Scientist: The target is pyridoxal 5'-phosphate synthase subunit PdxT from Actinomycetes: MLVGIFALQGGVAEHADMVEQLGAHTRWVRKVEDFDGLDALILPGGESTTMNKLIDTFGLRERLARAVGEVPTLGTCAGLILLSQLGALDVDVKRNAFGPQVDSASMDLSWDGKAVRAAFIRAPKVTRVGPGVKVCSRLESGEIVGVRSGKTVGISFHPELTGDTTVHAELLDM

The starting minibinder is: QTALEEFKEIARRALEEAKDKDQLWDVFEYFMYMAYDNGGYPLSDDEAEDFIEYAAELFIDYFFNQ

Backbone model:
């Protein structure tokens, strides 16, 4: 099983370590041909405006949009925002939506009834979900931080920084 | 000199001194991680975004001109 990790900003090695711990192989995706033959795709976090600039600069937008439609995909933080922008998740997302008490903290969340150790760093929040989008995780205060539509998953937090493999394992089982 | 100006100067020198595209990627990823994903201390959120934009423009320039 070959998992592509979209490698235009940081967090790539952390996602790769988790995927390899789960018994799959990884590829850094930086060029159009790097999308070929993937079984799943991970869109790591970063700064969303700059990520879009790099996508356009390296000519990746059309191929990325197609790949997200072809294989199970996980987007974390800026990756969640990108999935919304591509239309792969029918959601609205607000950038940097949490105050300092949530950001820079780790906490336990529920992901479809499973405990997940989440780290929040300048995290976005989902402000609207459309038909066909399942809410998989919320904060106690009610804010949506995890969603799924078909084989596309978006989360506001960084399980790759806490070592919690729950969401990545779900991706690989799709 | 502010922390933001210091970060920009350090990043500029590191990107300029990179010997090939692989090292450019390594340097760029390090600064993206340090400024944004690893908390970005001591930069504020606005300063981190400013830094990230600055570093990305330099990275792109050096990537396509090396």
């Amino acid at each position: 099983m070959l998992v592509g990790i979209f490698a235009l900003q940081g967090g790539v090695a952390e996602h790769a370590d988790m995927v390899e711990q789960l018994g799959a192989h990884t590829r850094w995706v930086r060029k159009v041909e790097d999308f070929d033959g993937l079984d799943a795709l991970i869109l790591p976090g970063g700064e969303s405006t700059t990520m879009n600039k790099l996508i356009d600069t390296f000519g990746l937008r059309e191929r990325l949009a197609r790949a997200v439609g072809e294989v199970p995909t996980l987007g974390t933080c800026a990756g969640l925002i990108l999935l919304s922008q591509l239309g792969a998740l029918d959601v609205d997302v607000k950038r940097n939506a949490f105050g300092p008490q949530v950001d820079s903290a780790s906490m336990d969340l529920s992901w479809d009834g499973k405990a997940v150790r989440a780290a929040f760093i300048r995290a976005p929040k989902v402000t609207r979900v459309g038909p066909g989008v399942k809410v998989c995780s919320r904060l106690e205060s009610g804010e949506i931080v995890g969603v799924r539509s078909g084989k596309t998953v978006g989360i506001s937090f960084h399980p790759e920084l806490t070592g919690d493999t729950t969401v990545h394992a779900e991706l690989l089982d799709m | 000199q502010t922390a933001l100006e210091e970060f920009k100067e350090i990043a500029r020198r590191a990107l300029e001194e990179a010997k090939d595209k692989d090292q450019l990627w390594d340097v760029f990823e390090y600064f993206m991680y340090m400024a944004y994903d690893n908390g970005g201390y001591p930069l504020s959120d606005d300063e981190a975004e400013d830094f990230i934009e600055y570093a990305a423009e330099l990275f792109i320039d050096y990537f396509f001109n090396q």

All structures and binding outcomes here are computed predictions, not measurements.

The first variant combines Y36M, G39A and L43I. Binder Y36 contacts the target's G46, E47, N96 and R122, while G39 makes a backbone hydrogen bond to that arginine and L43 grazes it. Is binding tighter or looser?

Colleague: Far looser, by prediction, with no reliable placement on the target. Losing the tyrosine's contacts may matter, but the three effects can't be separated.

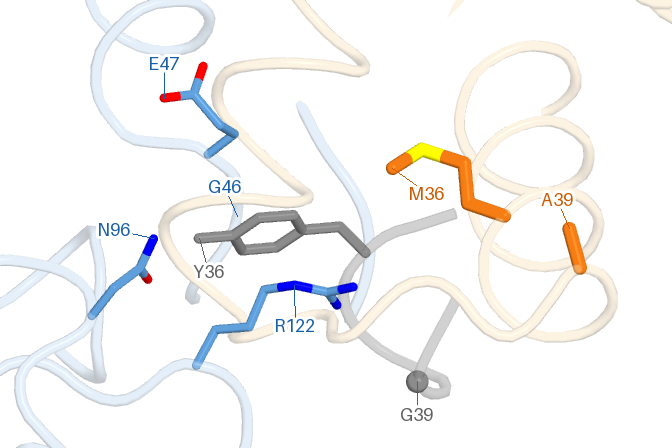
Y36M and G39A on the earlier pose near target G46, E47, N96 and R122, with old side chains gray, new ones orange and target residues blue. These views use one predicted model apiece and draw its polar contacts as dashes; a bond that most other predictions lack is treated as absent in the text.

Scientist: Binder E49 hydrogen-bonds to target N96 but sits near the like-charged target E47. Is E49W a good idea for binding?

Colleague: No, predicted binding drops sharply. The binder sits differently and the tryptophan finds no lasting partner. Any relief from repulsion seems outweighed by the added bulk or lost bond.

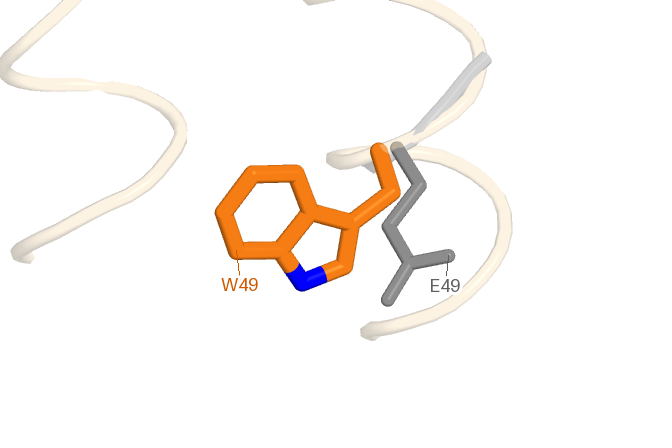
E49W, with the old binder overlaid on the new pose.

Scientist: Are E49K, E57R and F59W likely to make it stickier? Besides E49's contacts, binder E57 pairs with target K53, and F59 rests against target L54 and F58.

Colleague: No, it is predicted to be much less sticky, with no clear docking position. Arginine could repel target K53, though the other substitutions may contribute.

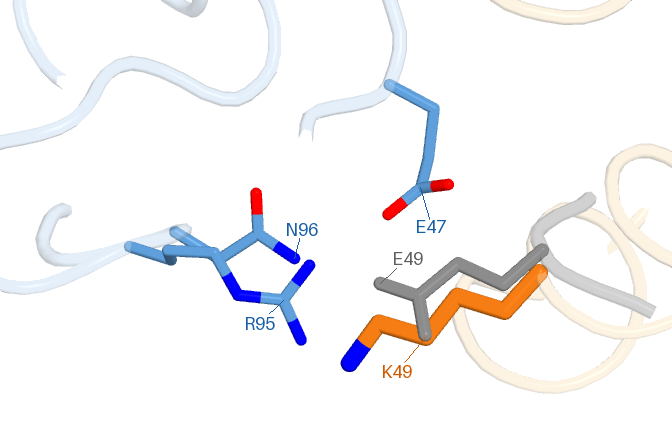
E49K on the earlier pose near target E47, R95 and N96.

Scientist: Binder F64 lies against target T57 and F58. Would you expect F64Y to destabilise the complex?

Colleague: Yes, the modelled complex is less stable. Tyrosine keeps both contacts and hydrogen-bonds to the target's T57 backbone. Perhaps that bond doesn't repay the cost of stripping water from the hydroxyl.

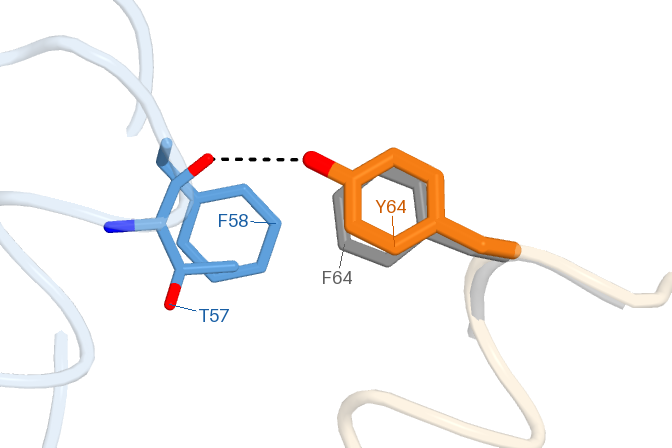
F64Y beside target T57 and F58.

Scientist: Binder F28 leans on target L54, and L43 skims target R122. Is the F28E, L43Q variant tighter or looser?

Colleague: Much looser in the prediction, and no convincing complex forms. A charge against leucine is a plausible cause, although F28E isn't tested alone.

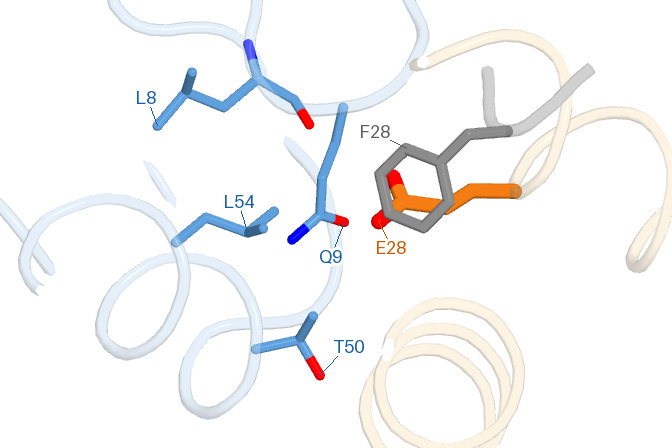
F28E on the earlier pose near target L8, Q9, T50 and L54.

Scientist: Binder W25 covers target L8, R30 and F58, I52 meets target E47 and T50, and E57 pairs with target K53. W25R, I52P and E57D: good idea or bad?

Colleague: Bad for predicted binding, which falls steeply and leaves the placement uncertain. Proline may disrupt the binder's third helix, and arginine may repel target R30.

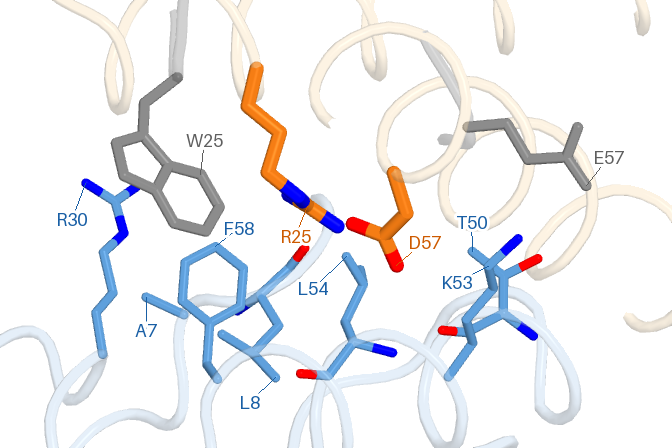
W25R and E57D on the earlier pose near target L8, R30, K53 and F58.

Scientist: Binder E53 only brushes target T50. Is E53H likely to be stickier?

Colleague: No, computed binding is about unchanged, so the starting design remains the current lead. Histidine hydrogen-bonds to target E47, possibly just replacing bonds to water.

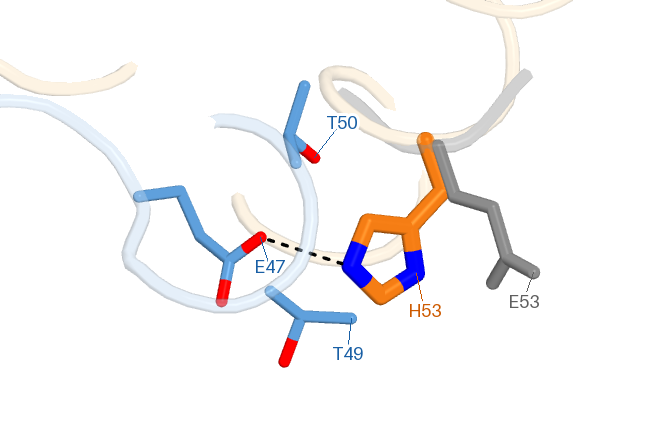
E53H near target E47, T49 and T50.

Scientist: Binder A35 and A48 both lightly touch target R122. Would A35K with A48D destabilise the complex?

Colleague: Yes, severely, according to the prediction, which settles on no dependable arrangement. Lysine may repel that arginine, or both new charges may be hard to accommodate there.

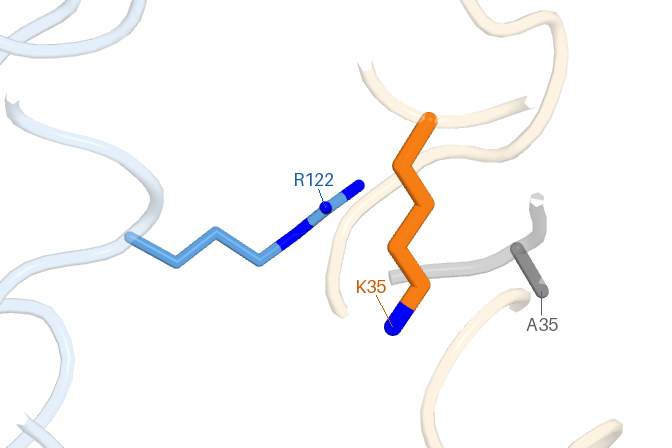
A35K on the earlier pose beside target R122.

Scientist: Next come Y30E, D45E and D50E. Of these binder residues, only D45 has a steady contact, a salt bridge to target R122. Tighter or looser?

Colleague: Neither; predicted affinity roughly matches the current lead, which stays. Binder E45 trades the salt bridge for packing and a hydrogen bond with target N96, perhaps an even exchange. The other two remain unengaged.

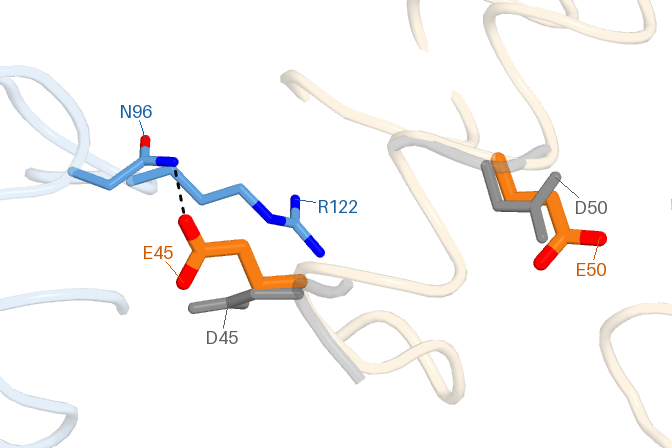
D45E and D50E with target N96 and R122.

Scientist: Are F28M, S44G and F64Y a good idea? Binder F28 contacts target L54, S44 grazes target R122, and F64 meets target T57 and F58.

Colleague: No, expected binding drops a long way, with no trustworthy pose. F64Y is already unfavourable alone, and losing F28's ring or loosening the loop with glycine could add to that.

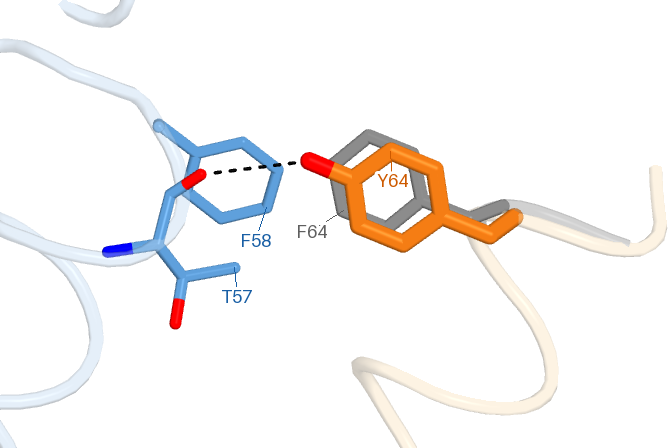
F64Y with target T57 and F58.

Scientist: Binder D37 brushes target G10, G11, G45, G46 and I121, while A48 just reaches target R122. Are D37T and A48I likely to make it stickier?

Colleague: Yes, it is predicted to be stickier and becomes the current lead. T37 nestles against target I121, and I48 against target R122. Binder Y36 gives up packing with target E47 and R122 for target G45 and H158, hydrogen-bonding to the latter. Better nonpolar contact probably helps, but neither substitution can claim the gain alone.

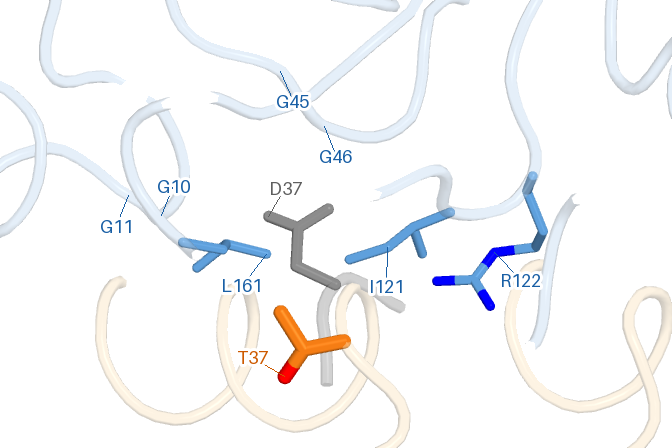
D37T near target G10, G45, I121 and L161.

Scientist: Would W25M, E29V and Y36S destabilise this complex? Binder W25 covers target L8, R30 and F58, and E29 meets target V12, W28 and R30. Binder Y36 sits among target G45, G46, C77, I121, R122 and H158.

Colleague: Yes, the modelled complex is greatly destabilised. M25 misses target L8, while V29 reaches it but lacks the salt bridge to target R30, which binder D26 takes up. Binder S36 hardly touches anything. Removing two large rings probably leaves too much surface uncovered.

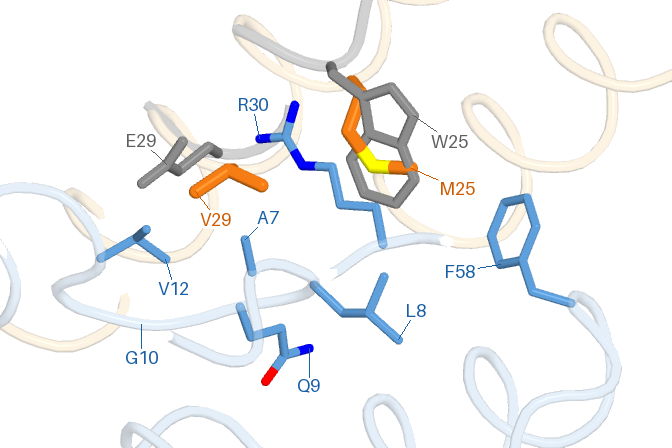
E29V and W25M near target L8, V12, R30 and F58.

Scientist: Binder A56 makes only glancing contact with target T50. Is A56E tighter or looser?

Colleague: Far looser, as computed. Glutamate contacts target T50 and forms a salt bridge with target K53, but binder I60 loses that lysine. Partly burying a charge may cost more than the bridge returns.

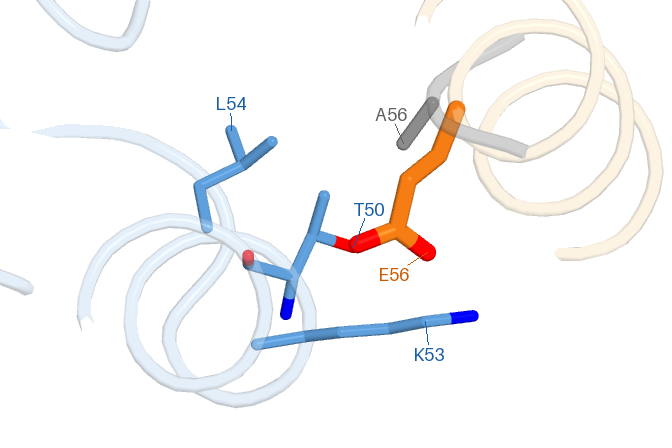
A56E beside target T50, K53 and L54.

Scientist: And A56H, at that same alanine: good idea or bad?

Colleague: Neither, really. Predicted binding holds steady, and the current lead stays. Histidine lies against target T50, K53 and L54, suggesting that size isn't glutamate's problem. New contacts elsewhere may be offset by losses, including binder Y36's hydrogen bond to target H158.

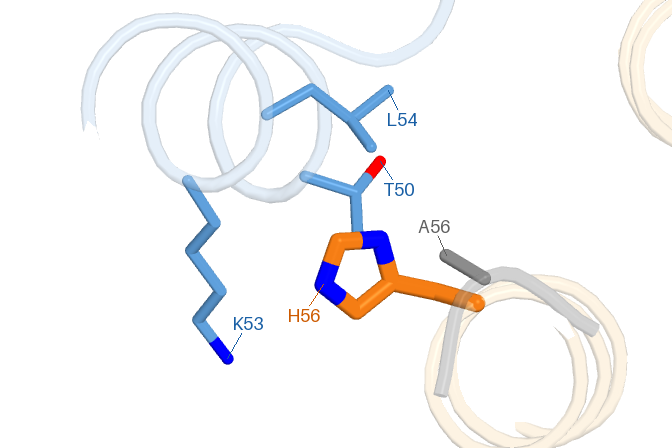
A56H beside target T50, K53 and L54.

Scientist: Binder M32 rests on target Q9. Is M32N likely to be stickier?

Colleague: Yes, the prediction is stickier, making this the current lead. Asparagine keeps the contact and hydrogen-bonds to both the side chain and backbone of target Q9, so an amide seems to suit this polar spot. Binder Y33 also gains a hydrogen bond to target E160, and D26 a salt bridge to target R30.

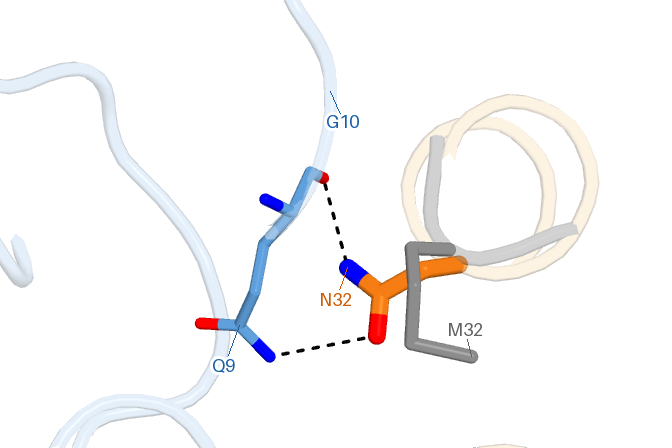
M32N beside target Q9 and G10.

Scientist: Binder Y33 also touches target G10, G11 and L161. Binder F63 and F64 share target F58, with F64 reaching target T57 too. Would Y33A, F63M and F64Y destabilise the complex?

Colleague: Yes, predicted stability falls greatly. Binder A33 and M63 have no persistent contacts, and Y64 retains only target F58. Lost aromatic packing is a likely cause, despite some new contacts elsewhere.

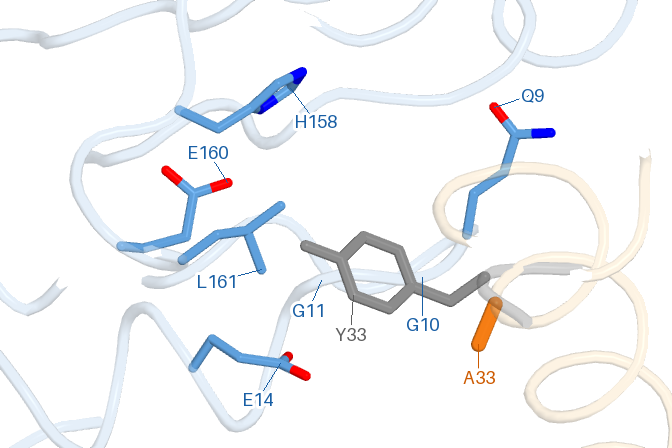
Y33A near target G10, G11, E160 and L161.

Scientist: What about W25Y alone, replacing the tryptophan that spans target L8, R30 and F58? Tighter or looser?

Colleague: Looser, by prediction. Tyrosine holds only target R30, presumably because its smaller ring can't also reach the two hydrophobic residues.

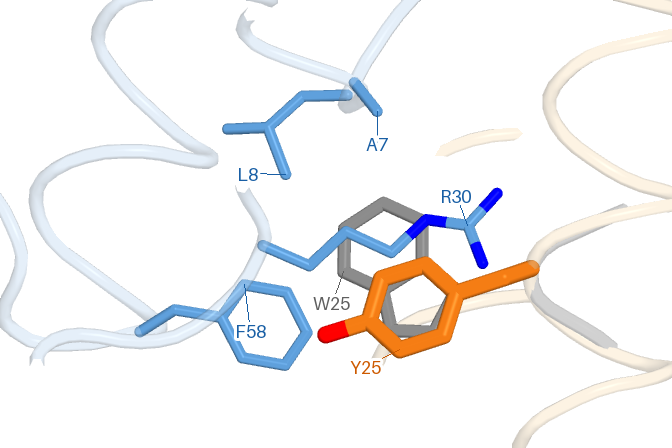
W25Y near target L8, R30 and F58.

Scientist: Binder A11 has no steady contact, E29 touches target G10 and V12 and pairs with target R30, and A56 skims target T50. A11F, E29V and A56H: good idea or bad?

Colleague: Good; predicted affinity rises, and this becomes the current lead. V29 fits against target L8, Q9 and V12, and H56 against target T50, K53 and L54. Binder F11 stays unengaged, and N32 loses its hydrogen bonds to target Q9. Since A56H alone is neutral in an earlier design, valine's packing is a tempting explanation, but no variant isolates it.

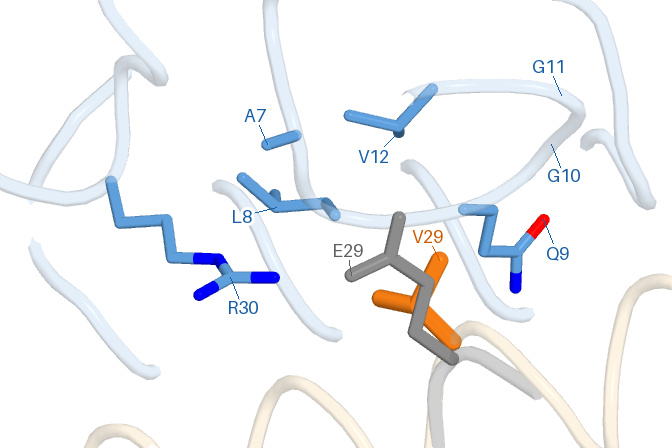
E29V near target L8, Q9, V12 and R30.

Scientist: Which design is best overall?

Colleague: That one, which carries A11F, E29V, M32N, D37T, A48I and A56H and is predicted to bind far better than the start: QTALEEFKEIFRRALEEAKDKDQLWDVFVYFNYMAYTNGGYPLSDDEIEDFIEYAHELFIDYFFNQ

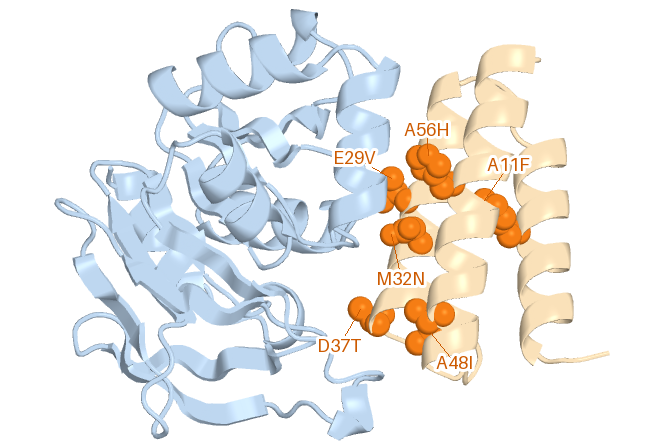
The final complex, with the target pale blue, the binder pale orange and side chains that differ from the start as orange spheres.

Scientist: So what does this target want from a binder?

Colleague: The predictions favor broad hydrophobic cover of target L8, L54 and F58, supplied by binder W25, F28, V29, F59, I60, F63 and F64. Tryptophan at 25 and phenylalanine at 64 each beat tyrosine. Against the target's loops, they favor a small amide at binder position 32 and, on evidence from combined substitutions, tyrosines at 33 and 36. Binder T37 and I48 are favored as a pair beside target I121 and R122.

They argue against shrinking the interface aromatics, tryptophan at binder position 49, and glutamate at 56, where histidine is tolerated. New charges at 28, 35 or 48 and proline at 52 are suspect too, though none is tested alone. An added hydrogen bond or salt bridge doesn't by itself ensure tighter predicted binding.